Residue replacements in a nanobody against an HPt domain-containing protein

The target was an HPt domain-containing protein from Clostridium; the sequence shown may be only one domain of it. Residues are numbered sequentially along each chain as printed.

Target sequence: MNITEKDLVVEVKEKYRDLVPIFLNARLSDVEKLEVAVEFSDFETVGLIGHSIHGAGGSYGFQFASKLGEELEAAAARENSTEIIAIINSLREYLASVKVTYID

Starting nanobody sequence: QVQLQESGGGLVQAGGSLRLSCKASGIVANAKFMTWYRQAPGKERELVALITSGGVSRTVDSVKGRFTISRDNVQNTVYLEMNNLKPEDTAVYYCNARLAGSDEQYWGQGTQVTVSS

Predicted structure:
């Protein structure tokens, strides 16, 4: 999945500024857990983490992360490790590149 | 070049404990995964435990609660604490490092663990 420039900009209300690093660090932890889960062919765990990313991404306005979470759920249901690894790599790239702009 | 050096194997009675060490040097110091595998006589090499650079770890069900993997990123050393050892744990234990990016794997020479009944 290719990340576009619009995908990389997220607007978040200023009052949530302190929560953004916590949210992003949780997603970096999710990447490591996903890597372990797919290595063990634990597709149930991949699906559960994917569901969590989908919900949390949507709630914080990180729509591309939310979409990757939904794709992880689908790939886990197909038990497709190659597809899962590709999605994990896209998520890691996104988290490394995403820029947050704070608005009032 | 890559250096993975296992140590800590030996002979122990059932119920006993051992601590395996794997010293990593060079390119594998920041490996994505550090993994312990084992190979019993006449069997295929099997995964035992894995730990990420961030400290996320997992063991296979057959050793859950008995084996613990840990990592010292300053000393670039991975440990396998083995408790309540059983004769079926007898195997050569191998350290493995998997690089990010390239996904290239590096193997140590192995250390023998023998558990007598």
């Amino acid at each position: 999945m290719n990340i576009t420039e619009k995908d990389l900009v997220v607007e978040v209300k200023e009052k949530y500024r302190d929560l953004v690093p916590i949210f992003l660090n949780a997603r970096l932890s999710d990447v490591e857990k996903l890597e372990v889960a797919v290595e063990f062919s634990d597709f149930e765990t991949v699906g559960l983490i994917g569901h969590s990313i989908h919900g949390a991404g949507g709630s914080y306005g990180f729509q591309f992360a939310s979409k990757l979470g939904e794709e992880l759920e689908a790939a886990a249901a197909r038990e497709n490790s190659t597809e899962i690894i590709a999605i994990i790599n896209s998520l890691r790239e996104y988290l490394a590149s995403v820029k947050v702009t704070y608005i009032d | 070049q890559v250096q993975l050096q296992e140590s800590g194997g030996g002979l122990v009675q059932a119920g006993g404990s051992l601590r395996l060490s794997c010293k990593a040097s060079g390119i594998v110091a920041n490996a994505k995964f550090m993994t312990w595998y084992r190979q019993a006589p006449g069997k295929e090499r099997e995964l035992v435990a894995l730990i990420t650079s961030g400290g996320v770890s997992r063991t296979v069900d057959s050793v859950k609660g008995r084996f613990t993997i840990s990592r010292d990123n300053v000393q670039n050393t991975v440990y396998l604490e083995m408790n309540n050892l059983k004769p079926e744990d007898t195997a050569v234990y191998y350290c493995n490092a998997r690089l990010a990016g390239s996904d290239e794997q590096y193997w140590g020479q192995g250390t023998q663990v023998t558990v007598s009944s």

Every structure, contact and change in binding described here was computed by a model; none was measured in an experiment.

The starting design served as the first reference, and each candidate was built from whatever design was the reference at the time. Candidate F33K/R58Y changed two nanobody residues. Phe33, in the first binding loop (CDR1), lay against target Glu35 and Glu39 on a helix. Arg58, in the second binding loop (CDR2), lay against target Val36, Phe40 and Asp42, and formed a salt bridge with Asp42, a loop residue. The candidate came out far behind in the prediction, so the starting design remained the reference. The model gave no trustworthy placement for Lys33 or Tyr58, so the contacts cannot explain the result, and the two replacements cannot be judged separately.

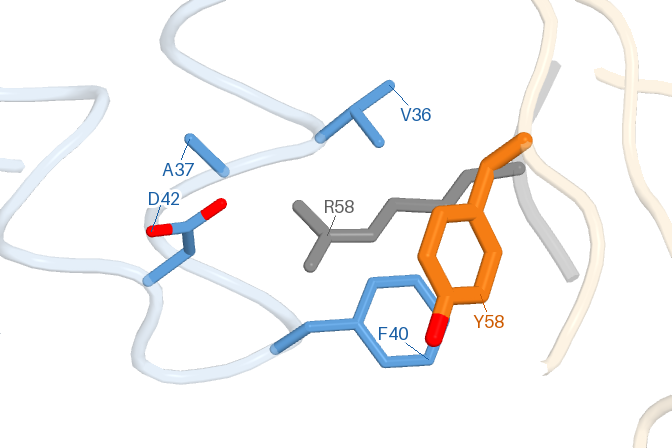
Close-up of R58Y, with the old side chain in gray, the new one in orange and target residues Val36, Ala37, Phe40 and Asp42 in blue. Each close-up shows one of several predicted models, with close polar atoms joined by dashes; only those that persist from model to model count as bonds in the text.

The next candidate carried R58N alone. The arginine it removed touched target Val36, Phe40 and Asp42 and held the salt bridge to Asp42. In the prediction the candidate came out level with the reference, which stayed unchanged. Asn58 kept only the contact with target Phe40. Asparagine is polar but uncharged, so the salt bridge was gone, yet the model showed no clear penalty. The contacts do not explain why.

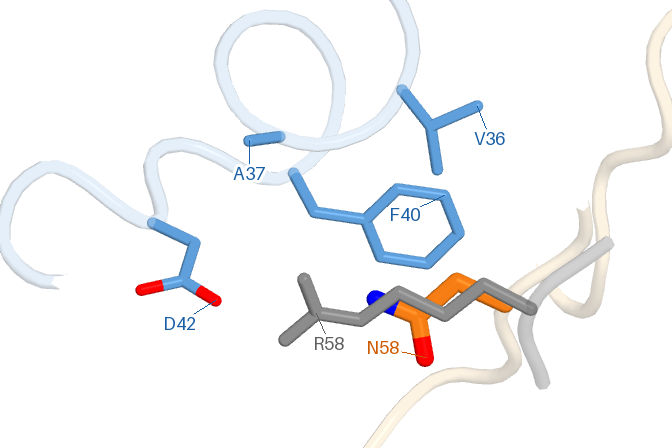
Close-up of R58N near target residues Val36, Ala37, Phe40 and Asp42.

Candidate L50F/R58L altered two CDR2 residues. Leu50 rested against target Val36, Glu39 and Phe40, while Arg58 had the contacts already described, including its salt bridge to Asp42. This pair came out far behind in the prediction and was not carried forward. Neither Phe50 nor Leu58 received a reliable placement, so there were no new contacts to interpret. The loss belongs to the pair, and its cause remains open.

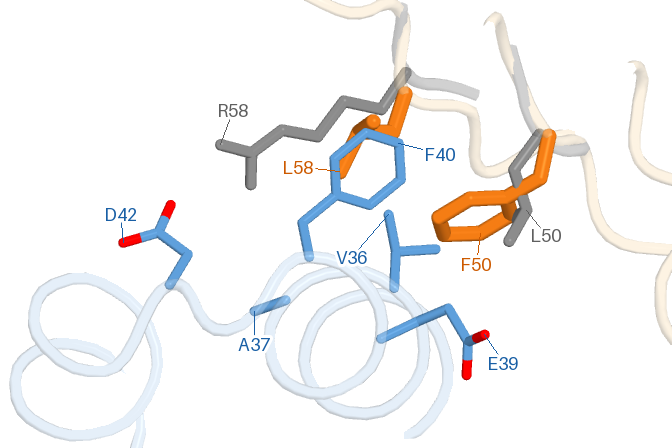
Close-up of R58L and L50F, laid onto the earlier design's pose, with target residues Val36, Ala37, Glu39, Phe40 and Asp42.

F33L was tried as a single replacement in CDR1, where Phe33 lay against target Glu35 and Glu39. The candidate came out ahead in the prediction and became the new reference, so Leu33 was carried forward. Leu33 lay against target Glu39 only, while the neighboring nanobody residue Lys32 gained contact with target Glu35. Leucine is smaller than phenylalanine but still hydrophobic, which may have suited this spot better.

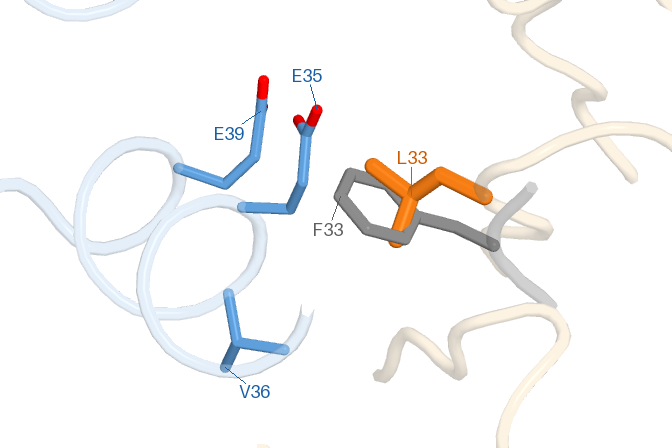
Close-up of F33L near target residues Glu35, Val36 and Glu39.

Candidate S53L/R98K joined a CDR2 replacement to one in the third binding loop (CDR3). Ser53 only grazed target Glu32, whereas Arg98 formed a salt bridge with target Glu39. Together the replacements put the candidate ahead in the prediction, and both entered the reference. Leu53 still made only slight contact with Glu32. Lys98 preserved the salt bridge to Glu39, as expected when one positively charged residue replaces another. Nanobody Asp103, itself unchanged, gained a hydrogen bond to target Asn89. Which replacement brought the gain cannot be told from the pair.

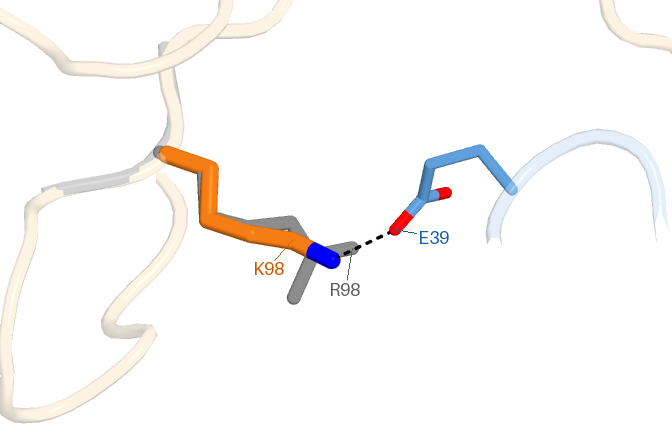
Close-up of R98K near target residue Glu39.

T52N replaced a CDR2 threonine that lay against target Glu32 and hydrogen-bonded to it. This candidate came out far behind in the prediction, leaving the reference as it was. Asn52 was not short of contacts: its side chain hydrogen-bonded to the backbone of target Glu32 and to the side chains of Glu32 and Glu35, and it lay against Val36. Elsewhere, however, the nanobody lost the bond from the backbone of Gly54 to Glu32, the contact of Val56 with Glu32, and the bond between Asp103 and target Asn89. Asparagine is larger than threonine, and its new contacts may have come at its neighbors' expense.

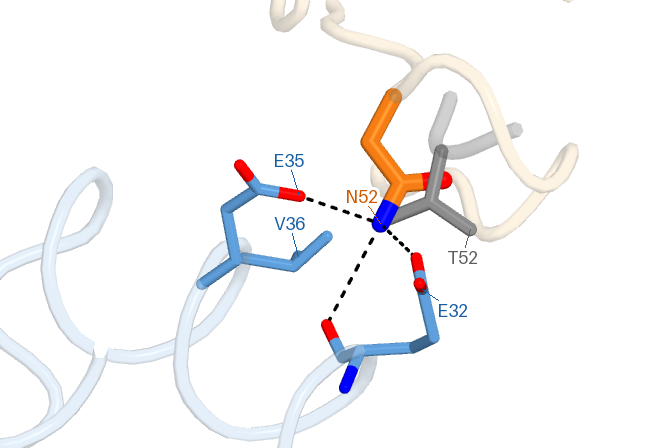
Close-up of T52N near target residues Glu32, Glu35 and Val36.

With R58G, position 58 was changed in the current reference, where Arg58 lay against target Val36 and Phe40 and kept its salt bridge to Asp42. The outcome was far behind the reference in the prediction, and Arg58 stayed. Gly58 only brushed target Phe40, and nanobody Val60 lost its own contact with that residue. Since glycine has no side chain, the loss of both packing and charge probably mattered. Asn58 had drawn level without the charge, so the salt bridge alone may not account for the drop.

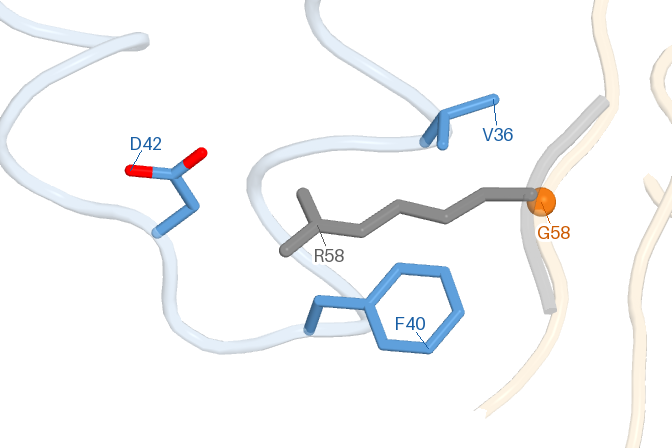
Close-up of R58G near target residues Val36, Phe40 and Asp42.

Candidate L50M/V56A made two replacements in CDR2. Leu50 rested against target Val36, Glu39 and Phe40; Val56 touched target Glu32 and Val36. The candidate finished far behind in the prediction, and neither replacement was kept. Met50 retained all three of its predecessor's contacts. Ala56 still met Glu32 but no longer reached Val36, plausibly because alanine is smaller than valine. The hydrogen bond from nanobody Asp103 to target Asn89 also disappeared. The pair does not show which replacement did the harm.

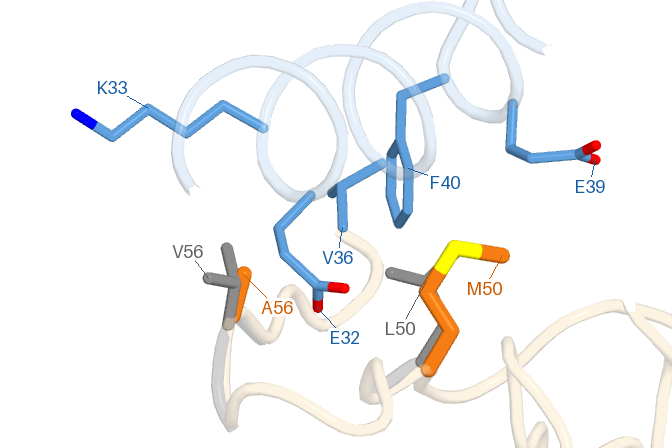
Close-up of L50M and V56A near target residues Glu32, Lys33, Val36, Glu39 and Phe40.

R58S put a small polar residue in place of Arg58, which touched target Val36 and Phe40 and paired with Asp42. In the prediction this version came out far behind, so the reference did not change. Ser58 kept contact with Phe40 but lost both Val36 and the salt bridge. Those losses may have counted against it, but Asn58 had also been left with Phe40 alone and had come out level with the starting design. The contacts therefore do not fully explain the result.

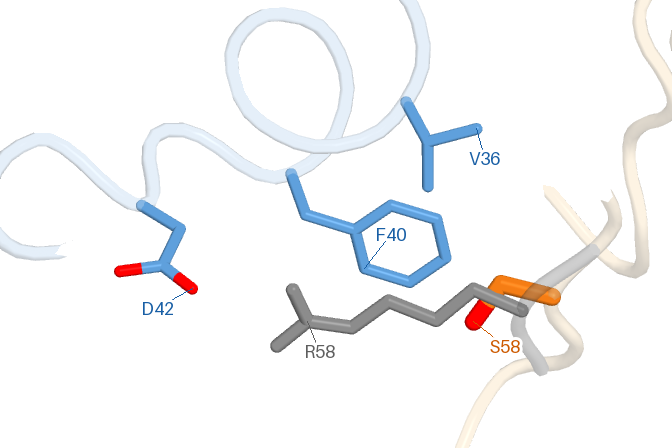
Close-up of R58S near target residues Val36, Phe40 and Asp42.

Candidate L33G/D103L combined changes in CDR1 and CDR3. Leu33 lay against target Glu39, and Asp103 hydrogen-bonded to target Asn89. The pair came out behind in the prediction and was set aside. Gly33 made no lasting contact with the target, as might be expected of a residue without a side chain. Leu103, which is not polar, grazed target Ile85 in place of the lost hydrogen bond. Nanobody Tyr37 gained a hydrogen bond to target Glu39, while Thr52 no longer lay against Glu32. The two replacements cannot be separated.

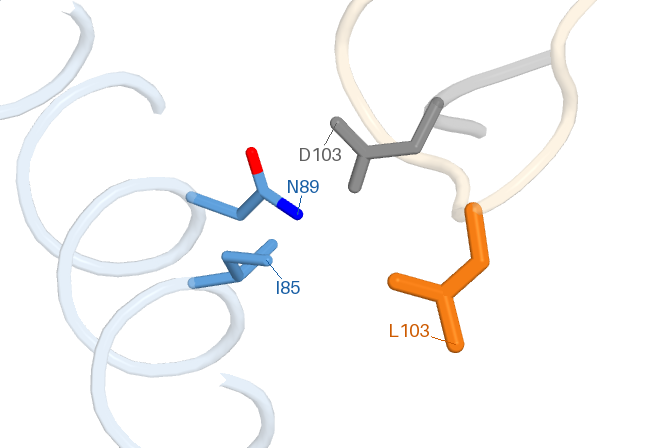
Close-up of D103L near target residues Ile85 and Asn89.

V56E introduced a negative charge in CDR2, at a position where Val56 touched target Glu32 and Val36. The candidate came out level with the reference in the prediction, and Val56 was retained. Glu56 lay against target Glu32 and Lys33 and left Val36 behind. One possible reading is that attraction to positively charged Lys33 offset repulsion from negatively charged Glu32.

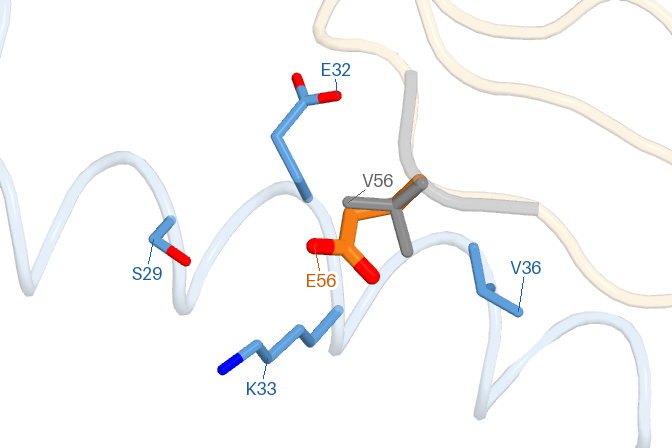
Close-up of V56E near target residues Ser29, Glu32, Lys33 and Val36.

Candidate L50I/G54H changed two more CDR2 positions. Leu50 rested against target Val36, Glu39 and Phe40, and the backbone of Gly54 hydrogen-bonded to target Glu32. The candidate came out ahead in the prediction, making it the new reference with both Ile50 and His54. Ile50 kept the same three contacts. His54 kept the backbone bond, and its side chain added a hydrogen bond to Glu32 and lay against it. A polar side chain where glycine had none may have helped, though the pair does not isolate its effect.

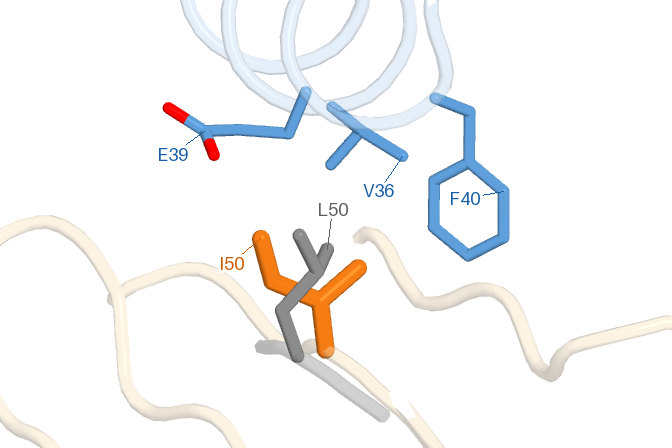
Close-up of L50I near target residues Val36, Glu39 and Phe40.

In G55Y/V56P, two adjacent CDR2 residues were replaced. Gly55 barely met target Glu32, while Val56, in the current reference, lay against target Glu32 and Lys33. The prediction placed this candidate far behind, and both original residues stayed. Tyr55 did no more than graze Glu32 despite its size. Pro56 had only slight contact with Glu32 and Val36, and its contact with Lys33 was gone. That weaker packing may have contributed, but the share of each replacement is unknown.

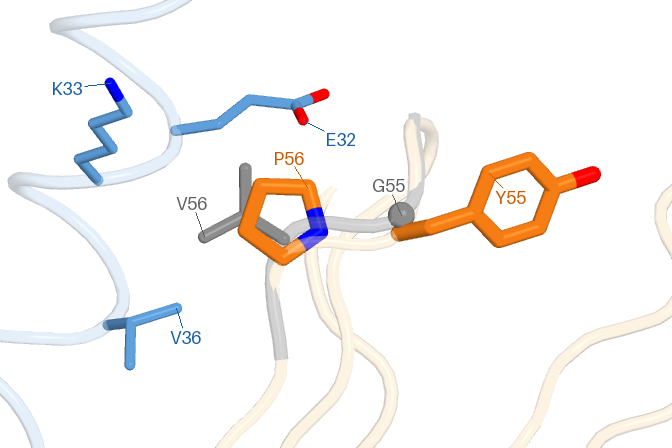
Close-up of V56P and G55Y near target residues Glu32, Lys33 and Val36.

G55N tested position 55 by itself, again starting from a glycine that only grazed target Glu32. The candidate came out level in the prediction, and the reference kept Gly55. Asn55 touched Glu32 just as lightly. With so little contact before or after, a small effect is unsurprising.

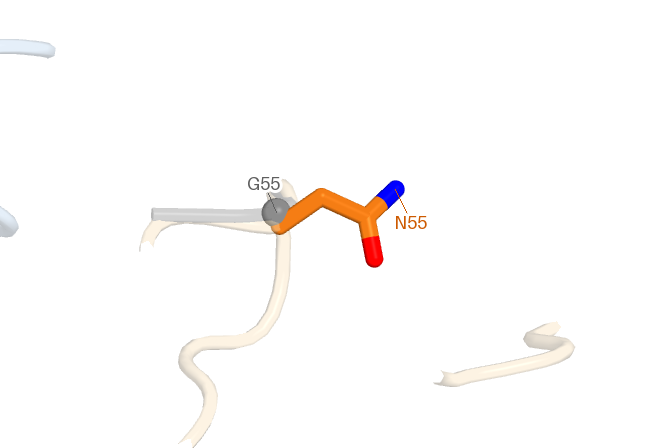
Close-up of G55N, with no target residue close enough to be drawn.

R58Q replaced the arginine that lay against target Val36 and Phe40 and formed the salt bridge with Asp42. It came out behind in the prediction, so Arg58 remained in the reference. Gln58 kept the contacts with both Val36 and Phe40 and lost only the salt bridge. Glutamine is uncharged, and the missing attraction to Asp42 is a likely reason for the drop, although the level result for Asn58 leaves some doubt.

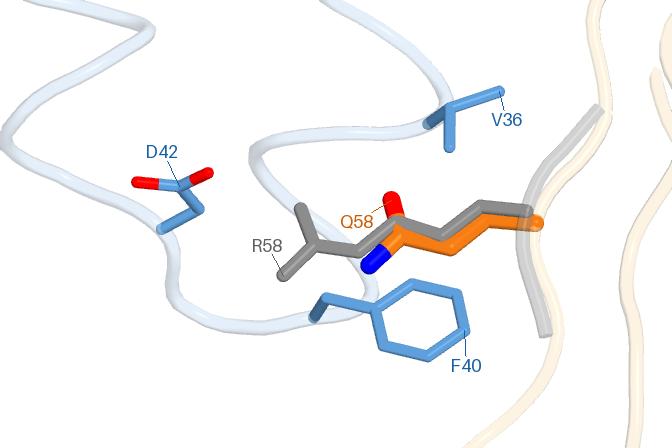
Close-up of R58Q near target residues Val36, Phe40 and Asp42.

L53D placed an acidic residue in CDR2 where Leu53 made slight contact with target Glu32. The candidate came out behind in the prediction and was not adopted. Asp53 sat close to Glu32, and the backbone hydrogen bond from nanobody His54 to Glu32 was lost. Two negative charges repel, which is the likely reason for the poorer result.

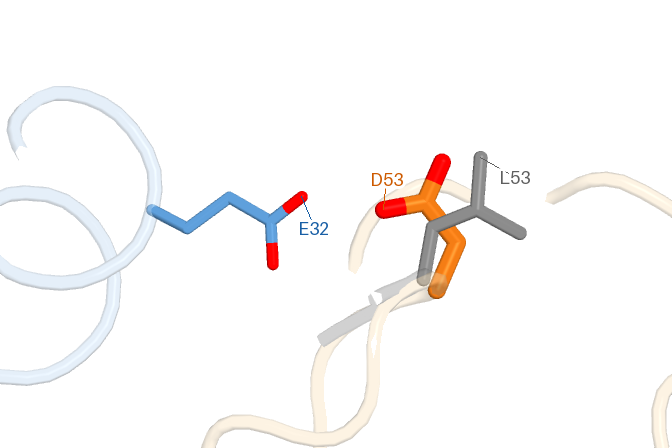
Close-up of L53D near target residue Glu32.

Candidate H54K/D103Y paired a CDR2 replacement with one in CDR3. His54 lay against target Glu32 and bonded to it through both backbone and side chain; Asp103 now only grazed target Ile85 and Asn89. Together the changes came out far behind in the prediction, and the reference stood. Lys54 still lay against Glu32, but both hydrogen bonds were gone. Tyr103 gained contact with target Ile85 and a hydrogen bond to the backbone of Ala86, while nanobody Lys32 lost its contact with target Glu35. Lysine's charge is opposite to that of Glu32, so charge alone does not explain the result, and the pair leaves the blame undivided.

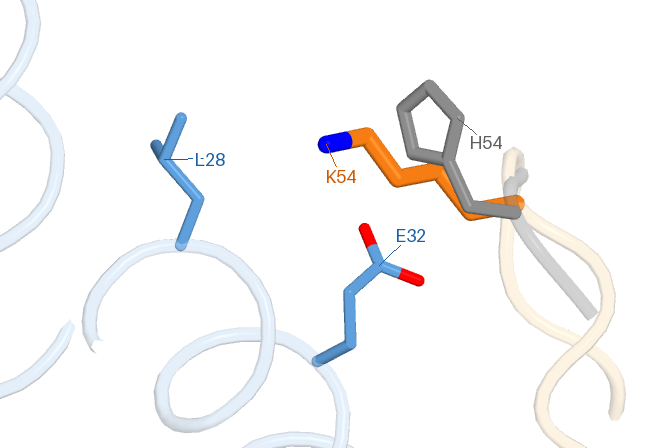
Close-up of H54K near target residues Leu28 and Glu32.

Candidate T52H/T59F involved two CDR2 threonines. Thr52 lay against target Glu32 and hydrogen-bonded to it, while Thr59 just grazed target Phe40. The candidate came out far behind in the prediction, and both threonines were retained. His52 lay against target Glu32 and Glu35, but its hydrogen bond now went to Glu35. Phe59 touched Phe40 no more than Thr59 had. Nanobody Lys98 gained packing against target Glu39, but His54 lost its backbone bond to Glu32. Histidine's greater bulk may have disturbed the bonding around Glu32, though Phe59 could also have contributed.

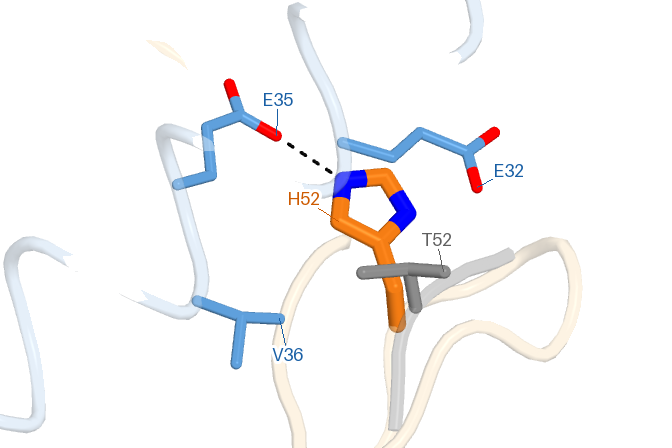
Close-up of T52H near target residues Glu32, Glu35 and Val36.

G101Q changed a CDR3 glycine that only grazed target Arg92. In the prediction the candidate came out level with the reference, which kept Gly101. Gln101 made no steady contact with the target. The longer polar side chain thus found no partner, in keeping with the absence of any clear change.

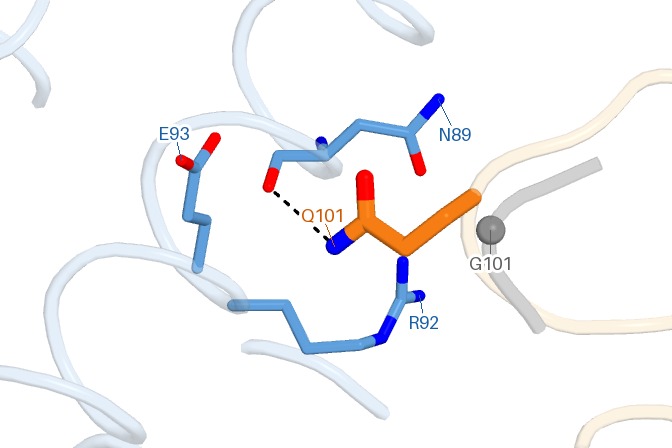
Close-up of G101Q near target residues Asn89, Arg92 and Glu93.

The overall best was therefore the design that combined F33L, S53L/R98K and L50I/G54H. It came out far ahead of the starting design in the prediction, and the model was confident of its interface.

Final nanobody sequence: QVQLQESGGGLVQAGGSLRLSCKASGIVANAKLMTWYRQAPGKERELVAIITLHGVSRTVDSVKGRFTISRDNVQNTVYLEMNNLKPEDTAVYYCNAKLAGSDEQYWGQGTQVTVSS

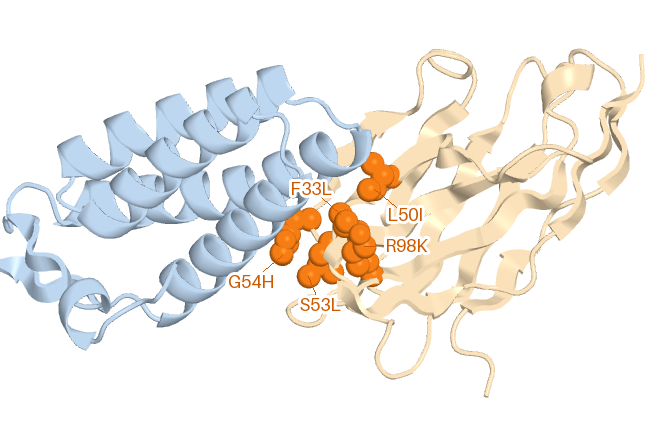
The whole final complex, with the target in pale blue, the nanobody in pale orange and the side chains that differ from the start as orange spheres.

For this target, the predictions favored a nanobody that met a largely acidic helix with matching polar and positive groups around a hydrophobic center. At that center, position 50 called for a medium-sized hydrophobic side chain against target Val36, Glu39 and Phe40. Isoleucine was part of a pair that came out ahead; phenylalanine and methionine belonged to pairs that fell far behind, so their own effects remain uncertain. Framework residues Leu47 and Val60 also lay against Phe40 in the final model, but neither was varied.

Position 33 favored leucine over phenylalanine, the clearest single-residue gain. Lysine and glycine there appeared only in losing pairs. At position 98, a positive charge facing target Glu39 was kept throughout, and lysine served within a pair that came out ahead. Lys32, never varied, formed a salt bridge with target Glu35 in the final model, though it also sat near the like charge of Arg92.

Around target Glu32, the predictions favored keeping Thr52, since asparagine alone fell far behind and histidine did so in a pair. His54 bonded well to Glu32 in the final model, although its benefit was never isolated. An acidic residue at position 53 is best avoided, but the rule does not extend to position 56, where glutamate beside Lys33 drew level with valine. Alanine and proline at 56 came only in pairs that fell far behind.

Arg58 remained the favored choice beside target Val36, Phe40 and Asp42. Glycine, serine and glutamine all lost ground on their own, while asparagine drew level in the starting design, so its charge seems useful but not strictly essential. Positions 55 and 101 had little contact with the target and tolerated asparagine and glutamine, respectively, without clear gain. Asp103 made a variable contact with the target, and its replacements, tested only in pairs, gave no reason to change it. More broadly, added contacts did not guarantee a better prediction: T52N gained several and still fell far behind.